# Side-chain swaps in a minibinder against molybdopterin synthase

The target was the catalytic subunit of molybdopterin synthase from Planctomycetota.

Target sequence: MSERASELQIKLTPGPIECHDPLRIAGAGAVLTFEGIVRPHEGEREIDGLLYEVYEPMTSRELRRLAEELMATHDIIGCFVEHSVGFVPHGECSFLLQAAAAHRPNALAFIAVFIDRMKQHVPIWKVPQYRGTETE

Starting minibinder: QIVKFKTAEEAKKFLLNLIRLILAQVSENTEAYKMIYSEVKEGKLSFADMKKLVRILRRNHPEVYEEAVAQN

Here is the predicted structure of the unmutated complex.
């Protein structure tokens, strides 16, 4: 029978990621969700949050290229990638990665490799906004 | 200290040196910086985009930026 086409959605969101629906894909036996949450400290200093900066069009292009490559090599049926741009307060979500696959080993491996590769290949910077140094 | 550029060629020269200095001193985002270096070298960025990139890199690597200014 016909092979199911993979589904990919990528979103860059101003500010914190506030909510998400579970990824629902026919044929999936495993769906995994990873959330990146901004912690309240950078080293020993308290921060109000992180300022995320991107380099367009390369950020979007590389994020899509990476997702498409890794979905193919890990047999991922569906993927949703969302990343914040701009200021994200501590305690809020700045990164959301969802992957659906027929079997869990594929989804688990995909999540781990995607995050490692994204940090090396996709130009996204985070600048700590330290408490007491951000007047104005 | 923000360097002001009169021409795209001045911005390109400064930016290529700045990225080279970053790659020599920073181990994070290495593949992204290599790709950005190639795009700058190939002339794929407008003058406005190069100035914007300098501002971003200055904010993220202030000490390396100051070294690049001193070499300019």
């Amino acid at each position: 029978m016909s092979e199911r086409a993979s589904e990919l959605q990528i979103k860059l969101t101003p500010g914190p990621i506030e909510c998400h629906d579970p990824l629902r894909i026919a044929g999936a036996g495993a769906v995994l969700t990873f959330e990146g949450i901004v912690r309240p400290h950078e080293g020993e200093r308290e921060i109000d949050g992180l300022l995320y900066e991107v380099y367009e069009p390369m950020t979007s292009r590389e994020l899509r290229r990476l997702a498409e490559e890794l979905m193919a090599t890990h047999d991922i049926i569906g993927c949703f990638v969302e990343h914040s741009v701009g200021f994200v307060p501590h305690g809020e979500c700045s990164f959301l990665l969802q992957a659906a696959a027929a079997h869990r080993p594929n989804a688990l491996a995909f999540i781990a490799v995607f995050i490692d590769r994204m940090k090396q290949h996709v130009p996204i910077w985070k600048v700590p906004q330290y408490r007491g140094t951000e007047t104005e | 200290q923000i360097v002001k550029f009169k021409t795209a060629e001045e911005a390109k020269k400064f930016l290529l040196n700045l990225i080279r200095l970053i790659l020599a001193q920073v181990s994070e985002n290495t593949e992204a910086y290599k790709m950005i270096y190639s795009e700058v070298k190939e002339g794929k960025l407008s003058f406005a985009d190069m100035k914007k990139l300098v501002r971003i890199l200055r904010r993220n690597h202030p000490e390396v930026y100051e070294e690049a200014v001193a070499q300019n």

All structures and binding outcomes here were computed predictions, not measurements, and it would take experiments to confirm them.

Trial 1. Ile56Lys ranked far worse than the starting design, which served as the current lead. Ile56, on the binder's third helix, had rested against the target's Trp125, and with lysine there the model could not place the binder reliably. A flexible, charged side chain was probably a poor substitute for a branched hydrocarbon beside that indole ring.

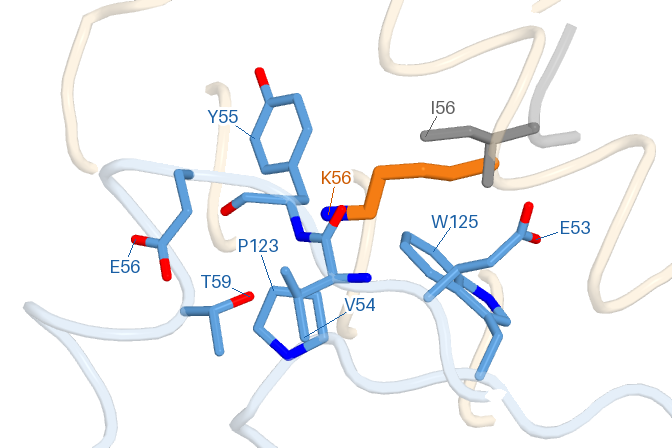
Ile56Lys overlaid on the earlier design's pose, with the old side chain gray, the new one orange and target residues, including Tyr55 and Trp125, blue. Here and below, any dashes link polar atoms that lie close in one sampled model; a bond that most other predictions lack is treated as absent in the text.

Trial 2. Ala32Ser + Leu45Phe ranked about level with the current lead and was not kept. On the binder's second helix, serine preserved alanine's backbone hydrogen bond to target Gln120 and its contact with Pro123, but lost His121. In a binder loop, phenylalanine still met target Tyr55 and also reached Met58. The changes may have offset each other, or both may have mattered little.

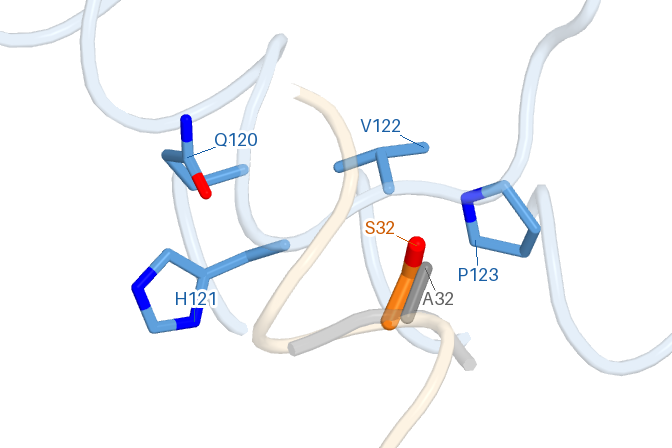
Ala32Ser beside target Gln120, His121 and Pro123.

Trial 3. Arg59Lys was strongly disfavored by the calculation. From the binder's third helix, arginine had formed a salt bridge with target Glu53 and leaned on Val127; the variant had no dependable bound arrangement. Since lysine is also positive, arginine's reach and broad guanidinium group seemed to matter beyond charge alone.

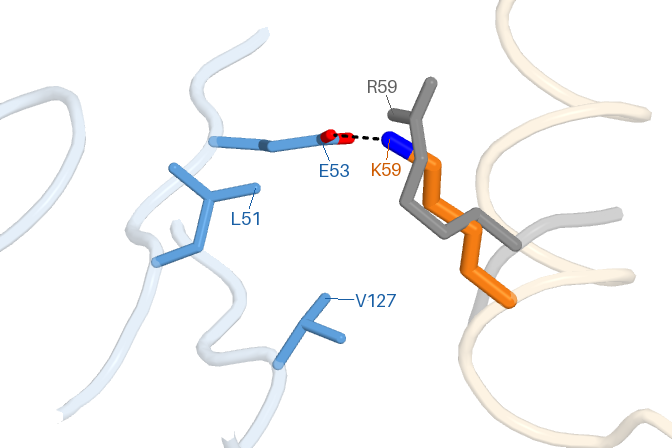
Arg59Lys with target Leu51, Glu53 and Val127.

Trial 4. With Glu31Tyr + Lys41Glu, the design was about as likely to bind, by the model, and the current lead stayed. Tyrosine, on the second helix, retained the backbone hydrogen bond to target Gln120 and the packing on His121, though it no longer packed against Gln120. At binder position 41, neither lysine nor glutamate made lasting contact with the target. Elsewhere, binder Glu39 gained a hydrogen bond to target Tyr55.

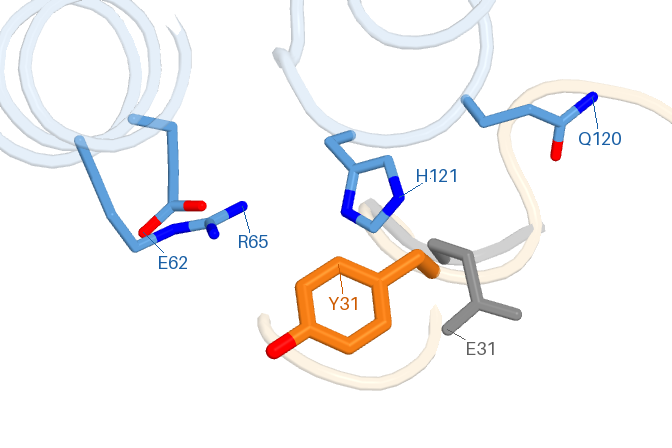
Glu31Tyr among target Glu62, Arg65, Gln120 and His121.

Trial 5. Asn60Phe ranked worse. The asparagine, on the third helix, had hydrogen-bonded to target Glu53 and lain against Trp125. The variant's placement was too uncertain to read contacts from, but a large, rigid ring may have been hard to fit beside the tryptophan.

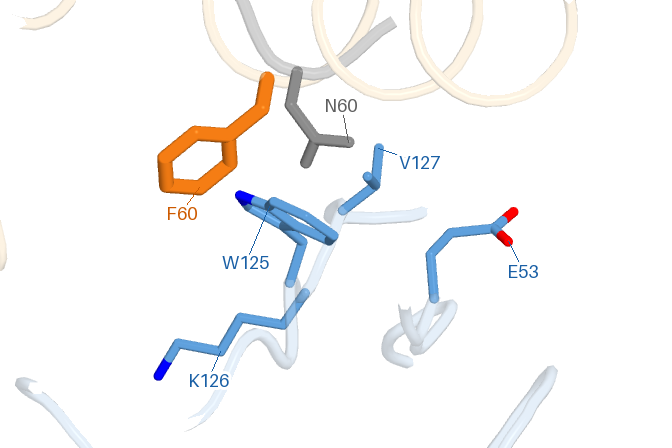
Asn60Phe near target Glu53, Trp125 and Val127.

Trial 6. The calculation heavily disfavored Leu53Pro + Asn60Asp and gave no trustworthy complex. Binder Leu53 had packed against target Tyr55, and proline, which lacks a backbone amide hydrogen, could have distorted the third helix. Aspartate, meanwhile, put a negative charge where Asn60 had bonded to the target's acidic Glu53. Either swap could have been responsible.

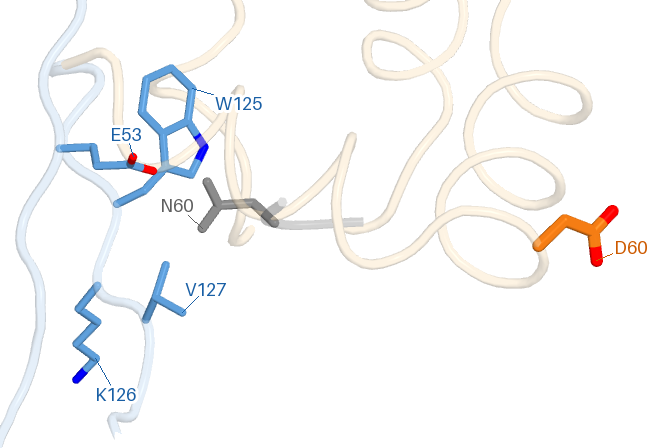
Asn60Asp superimposed on the earlier design's pose, with target Glu53 and Trp125.

Trial 7. Glu31Leu made binding less likely, by the model, and left the docking unresolved. Glutamate had touched target Gln120 and His121 while bonding to Gln120 through its backbone. Tyrosine had been tolerated here in trial 4, so lost charge was an incomplete explanation; leucine's branched, wholly nonpolar side chain perhaps suited the spot less well.

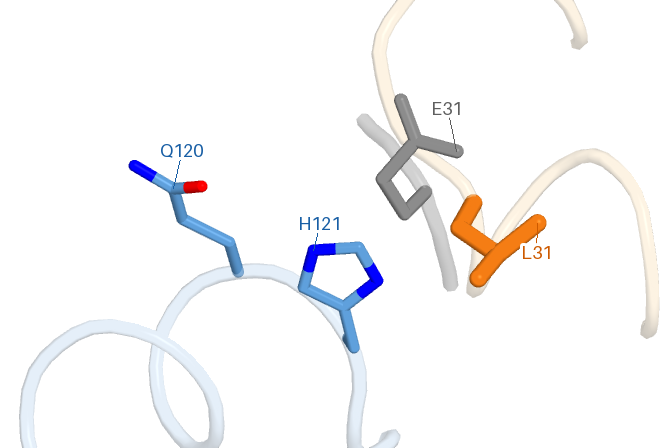
Glu31Leu next to target Gln120 and His121.

Trial 8. Asn29Val + Asn60His ranked worse than the current lead. Asn29, in a binder loop, had hydrogen-bonded to the backbone of target Lys119, whereas valine found no regular partner. Binder Ala32 also lost touch with target Pro123. Histidine maintained both of Asn60's interactions, with target Glu53 and Trp125, so suspicion fell on the loop swap, although it was not tested alone.

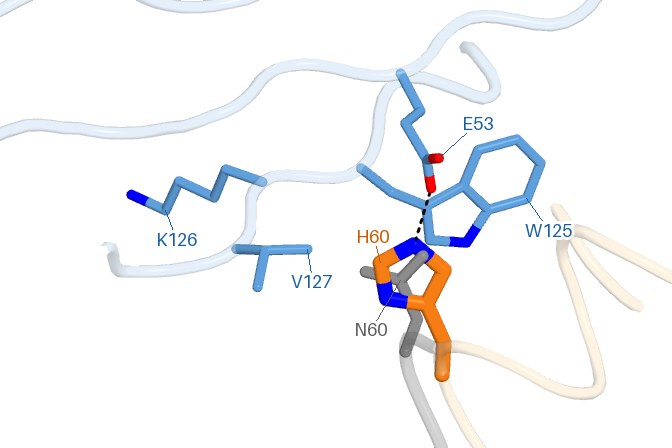
Asn60His with target Glu53, Trp125 and Lys126.

Trial 9. Glu31Gln + Arg59Lys was far less likely to bind, by the model. No clear binding mode remained to show what became of Glu31's contacts with target Gln120 and His121, or Arg59's salt bridge to target Glu53. The lysine swap had done comparable harm by itself, so this trial said little about glutamine.

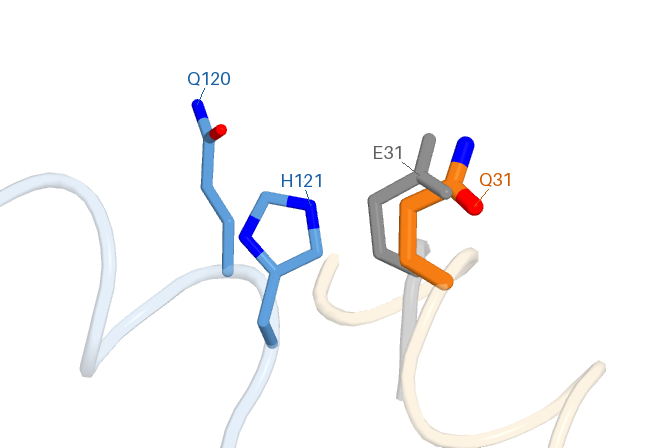
Glu31Gln alongside target Gln120 and His121.

Trial 10. Met35Tyr + Ile36Leu ranked far worse. On the second helix, Met35 had lain against target Met58 and Glu62, while Ile36 spanned target Tyr55, Met58 and Trp125. The variant could not be docked with confidence. This largely hydrophobic patch may have been sensitive to shape, whether to the stiff aromatic ring, the shifted branch point or both.

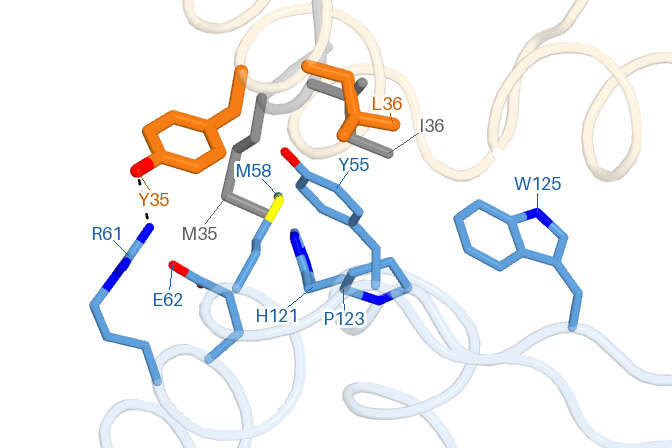
Met35Tyr and Ile36Leu with target Tyr55, Met58, Glu62 and Trp125.

Trial 11. Ser27Thr + Glu39Pro was sharply disfavored by the calculation, with no settled position on the target. Ser27, in a binder loop, had only grazed target Gln120, but Glu39 had packed on target Met58 and formed a salt bridge with Arg61. Proline was the likelier cause, since it removed that charge and could have bent the second helix.

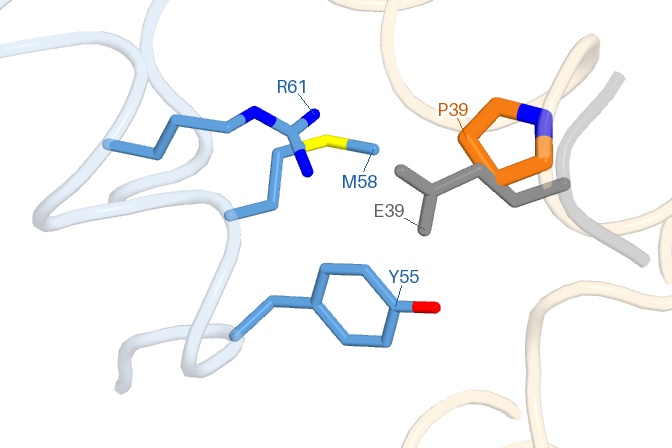
Glu39Pro laid over the earlier design's pose, near target Tyr55, Met58 and Arg61.

Trial 12. Glu39Asp + Leu45Phe ranked worse. Aspartate kept the negative charge but lost the salt bridge to target Arg61, and only brushed Tyr55 and Met58. Phenylalanine, like leucine before it, rested on target Tyr55 and had been tolerated in trial 2. That suggested the acid, shorter by one methylene, could not reach its partner.

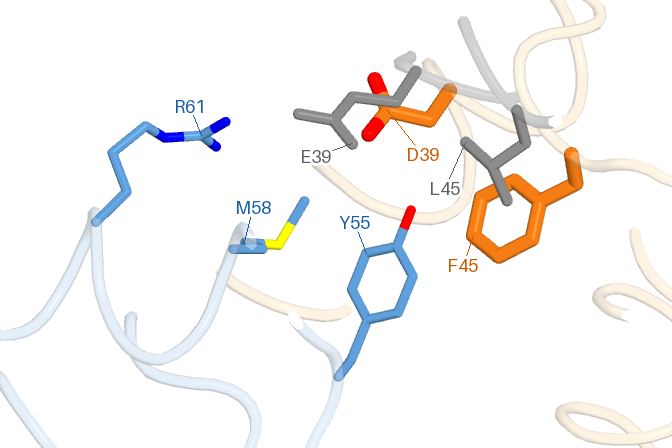
Glu39Asp and Leu45Phe around target Tyr55, Met58 and Arg61.

Trial 13. By the model, Leu53Tyr made the design much less likely to bind. The binder's leucine had sat against target Tyr55, and no reliable complex emerged once it was replaced. A larger ring with a polar hydroxyl may have crowded this contact or disturbed the binder's own helix packing.

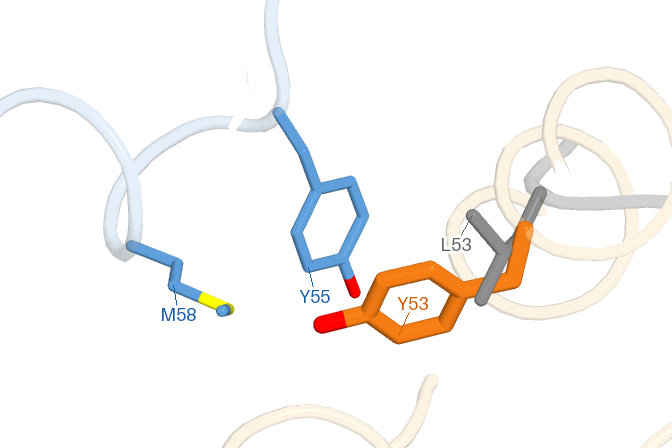
Leu53Tyr beside target Tyr55 and Met58.

Trial 14. Glu39His ranked far worse. Glutamate had engaged target Met58 and Arg61, and with histidine the binder's position became uncertain. Together with the proline and aspartate variants, this pointed to a need for both negative charge and enough length to reach the arginine.

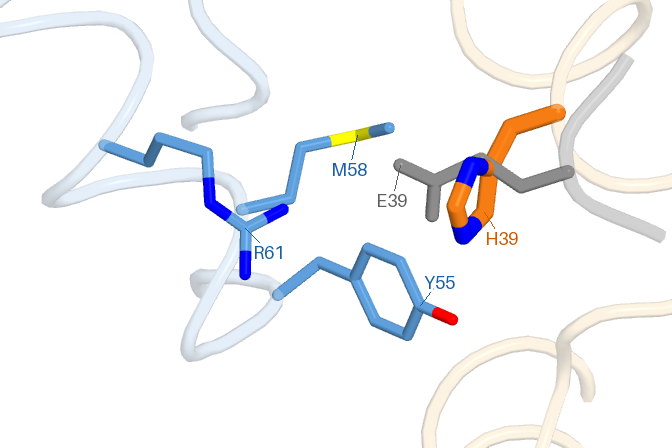
Glu39His with target Tyr55, Met58 and Arg61.

Trial 15. Asn29Tyr + Ile56Phe was strongly disfavored by the calculation. Aromatic rings replaced both the small amide that had bonded to the backbone of target Lys119 and the isoleucine that had packed on target Trp125. Added bulk at either site was a plausible cause, but without a credible bound structure the contacts could not settle it.

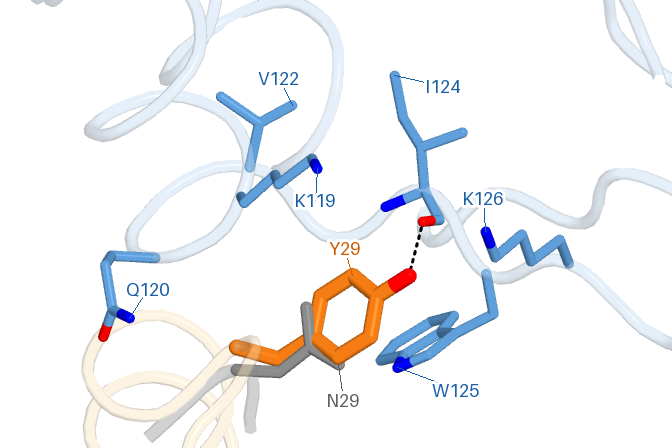
Asn29Tyr near target Lys119, Gln120 and Trp125.

Trial 16. Lys52Tyr + Asn60Ala ranked far better and became the current lead. Lys52, on the third helix, had made no sustained contact, whereas tyrosine hydrogen-bonded to the backbone of target Val54 and packed against Tyr55. Alanine gave up the hydrogen bond to target Glu53 but stayed against Trp125. Tyrosine's pairing of a ring with a hydroxyl plausibly suited its site, but neither swap was tried alone, so the gain belonged to the pair.

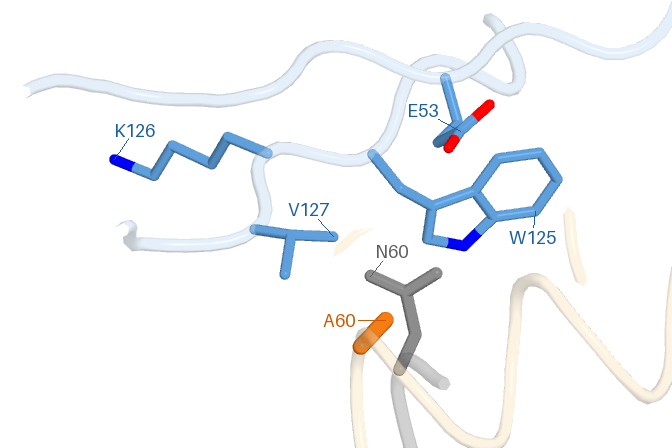
Asn60Ala beside target Glu53, Trp125 and Val127.

Trial 17. Ile56Met + Ala60Leu, made on that new lead, was far less likely to bind, by the model, and was dropped. Methionine touched target Glu53 and Trp125, as isoleucine did in the current lead, and leucine added target Val127 to alanine's contact with Trp125. Elsewhere, however, binder Glu31, Leu45 and Leu57 lost their packing on target Gln120, Tyr55 and Trp125, respectively. The longer side chains may have nudged the whole binder out of register.

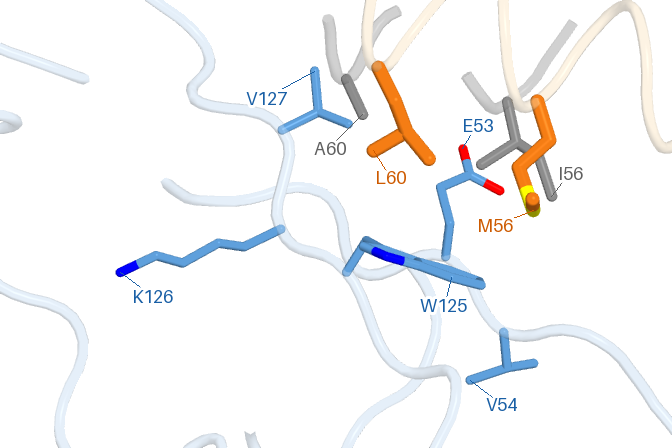
Ile56Met and Ala60Leu with target Glu53, Trp125 and Val127.

Trial 18. Leu45Val was favored by the calculation over the current lead and was carried forward. The loop leucine had packed against target Tyr55, while the smaller valine only skimmed it. Reduced contact did not explain the gain; one possibility was that valine left more room around Tyr55, where binder Tyr52 now also sat.

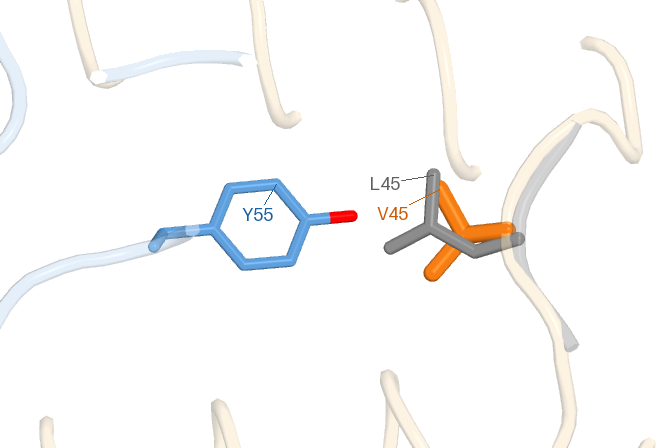
Leu45Val next to target Tyr55.

The best design overall carried Leu45Val + Lys52Tyr + Asn60Ala. It ranked far better than the start, and its interface was predicted with confidence.

Final sequence: QIVKFKTAEEAKKFLLNLIRLILAQVSENTEAYKMIYSEVKEGKVSFADMKYLVRILRRAHPEVYEEAVAQN

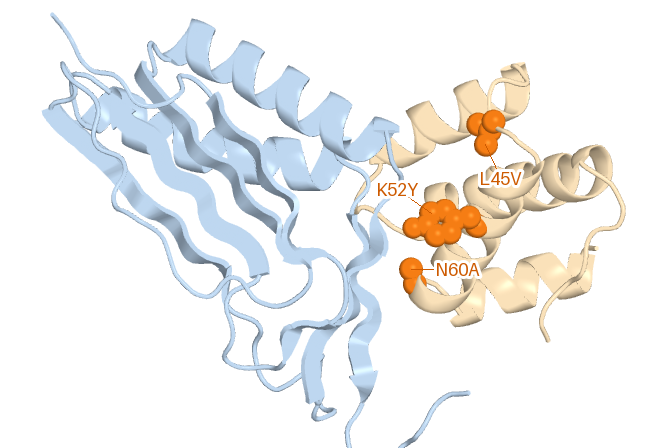
The whole final complex, with the target pale blue, the binder pale orange and the side chains that differ from the start as orange spheres.

The predictions favored a binder that covered the target's Tyr55, Met58 and Trp125 with well-fitted hydrophobic side chains: Met35 and Ile36 on the second helix, and Leu53, Ile56 and Leu57 on the third. Binder tyrosines combined packing with hydrogen bonding, Tyr33 at target Trp125 and Tyr52 at target Tyr55 and the Val54 backbone. The best design had small residues nearby, valine at binder position 45 and alanine at 60.

Around that patch, the model preferred long charged side chains, with binder Glu39 paired to target Arg61 and binder Arg59 to target Glu53. The binder's stretch from Ser27 to Ala32 held target Lys119 and Gln120, largely through backbone hydrogen bonds, and variants that replaced Asn29 ranked worse.

The calculations argued against assuming that like charges were interchangeable at binder positions 39 and 59, and against leucine at 31, histidine at 39, tyrosine at 53, lysine at 56 or phenylalanine at 60. Less directly, the paired swaps warned against prolines in the helices, reshaping positions 35 and 36 together, and adding length or bulk at 56 and 60 beside the target's Trp125.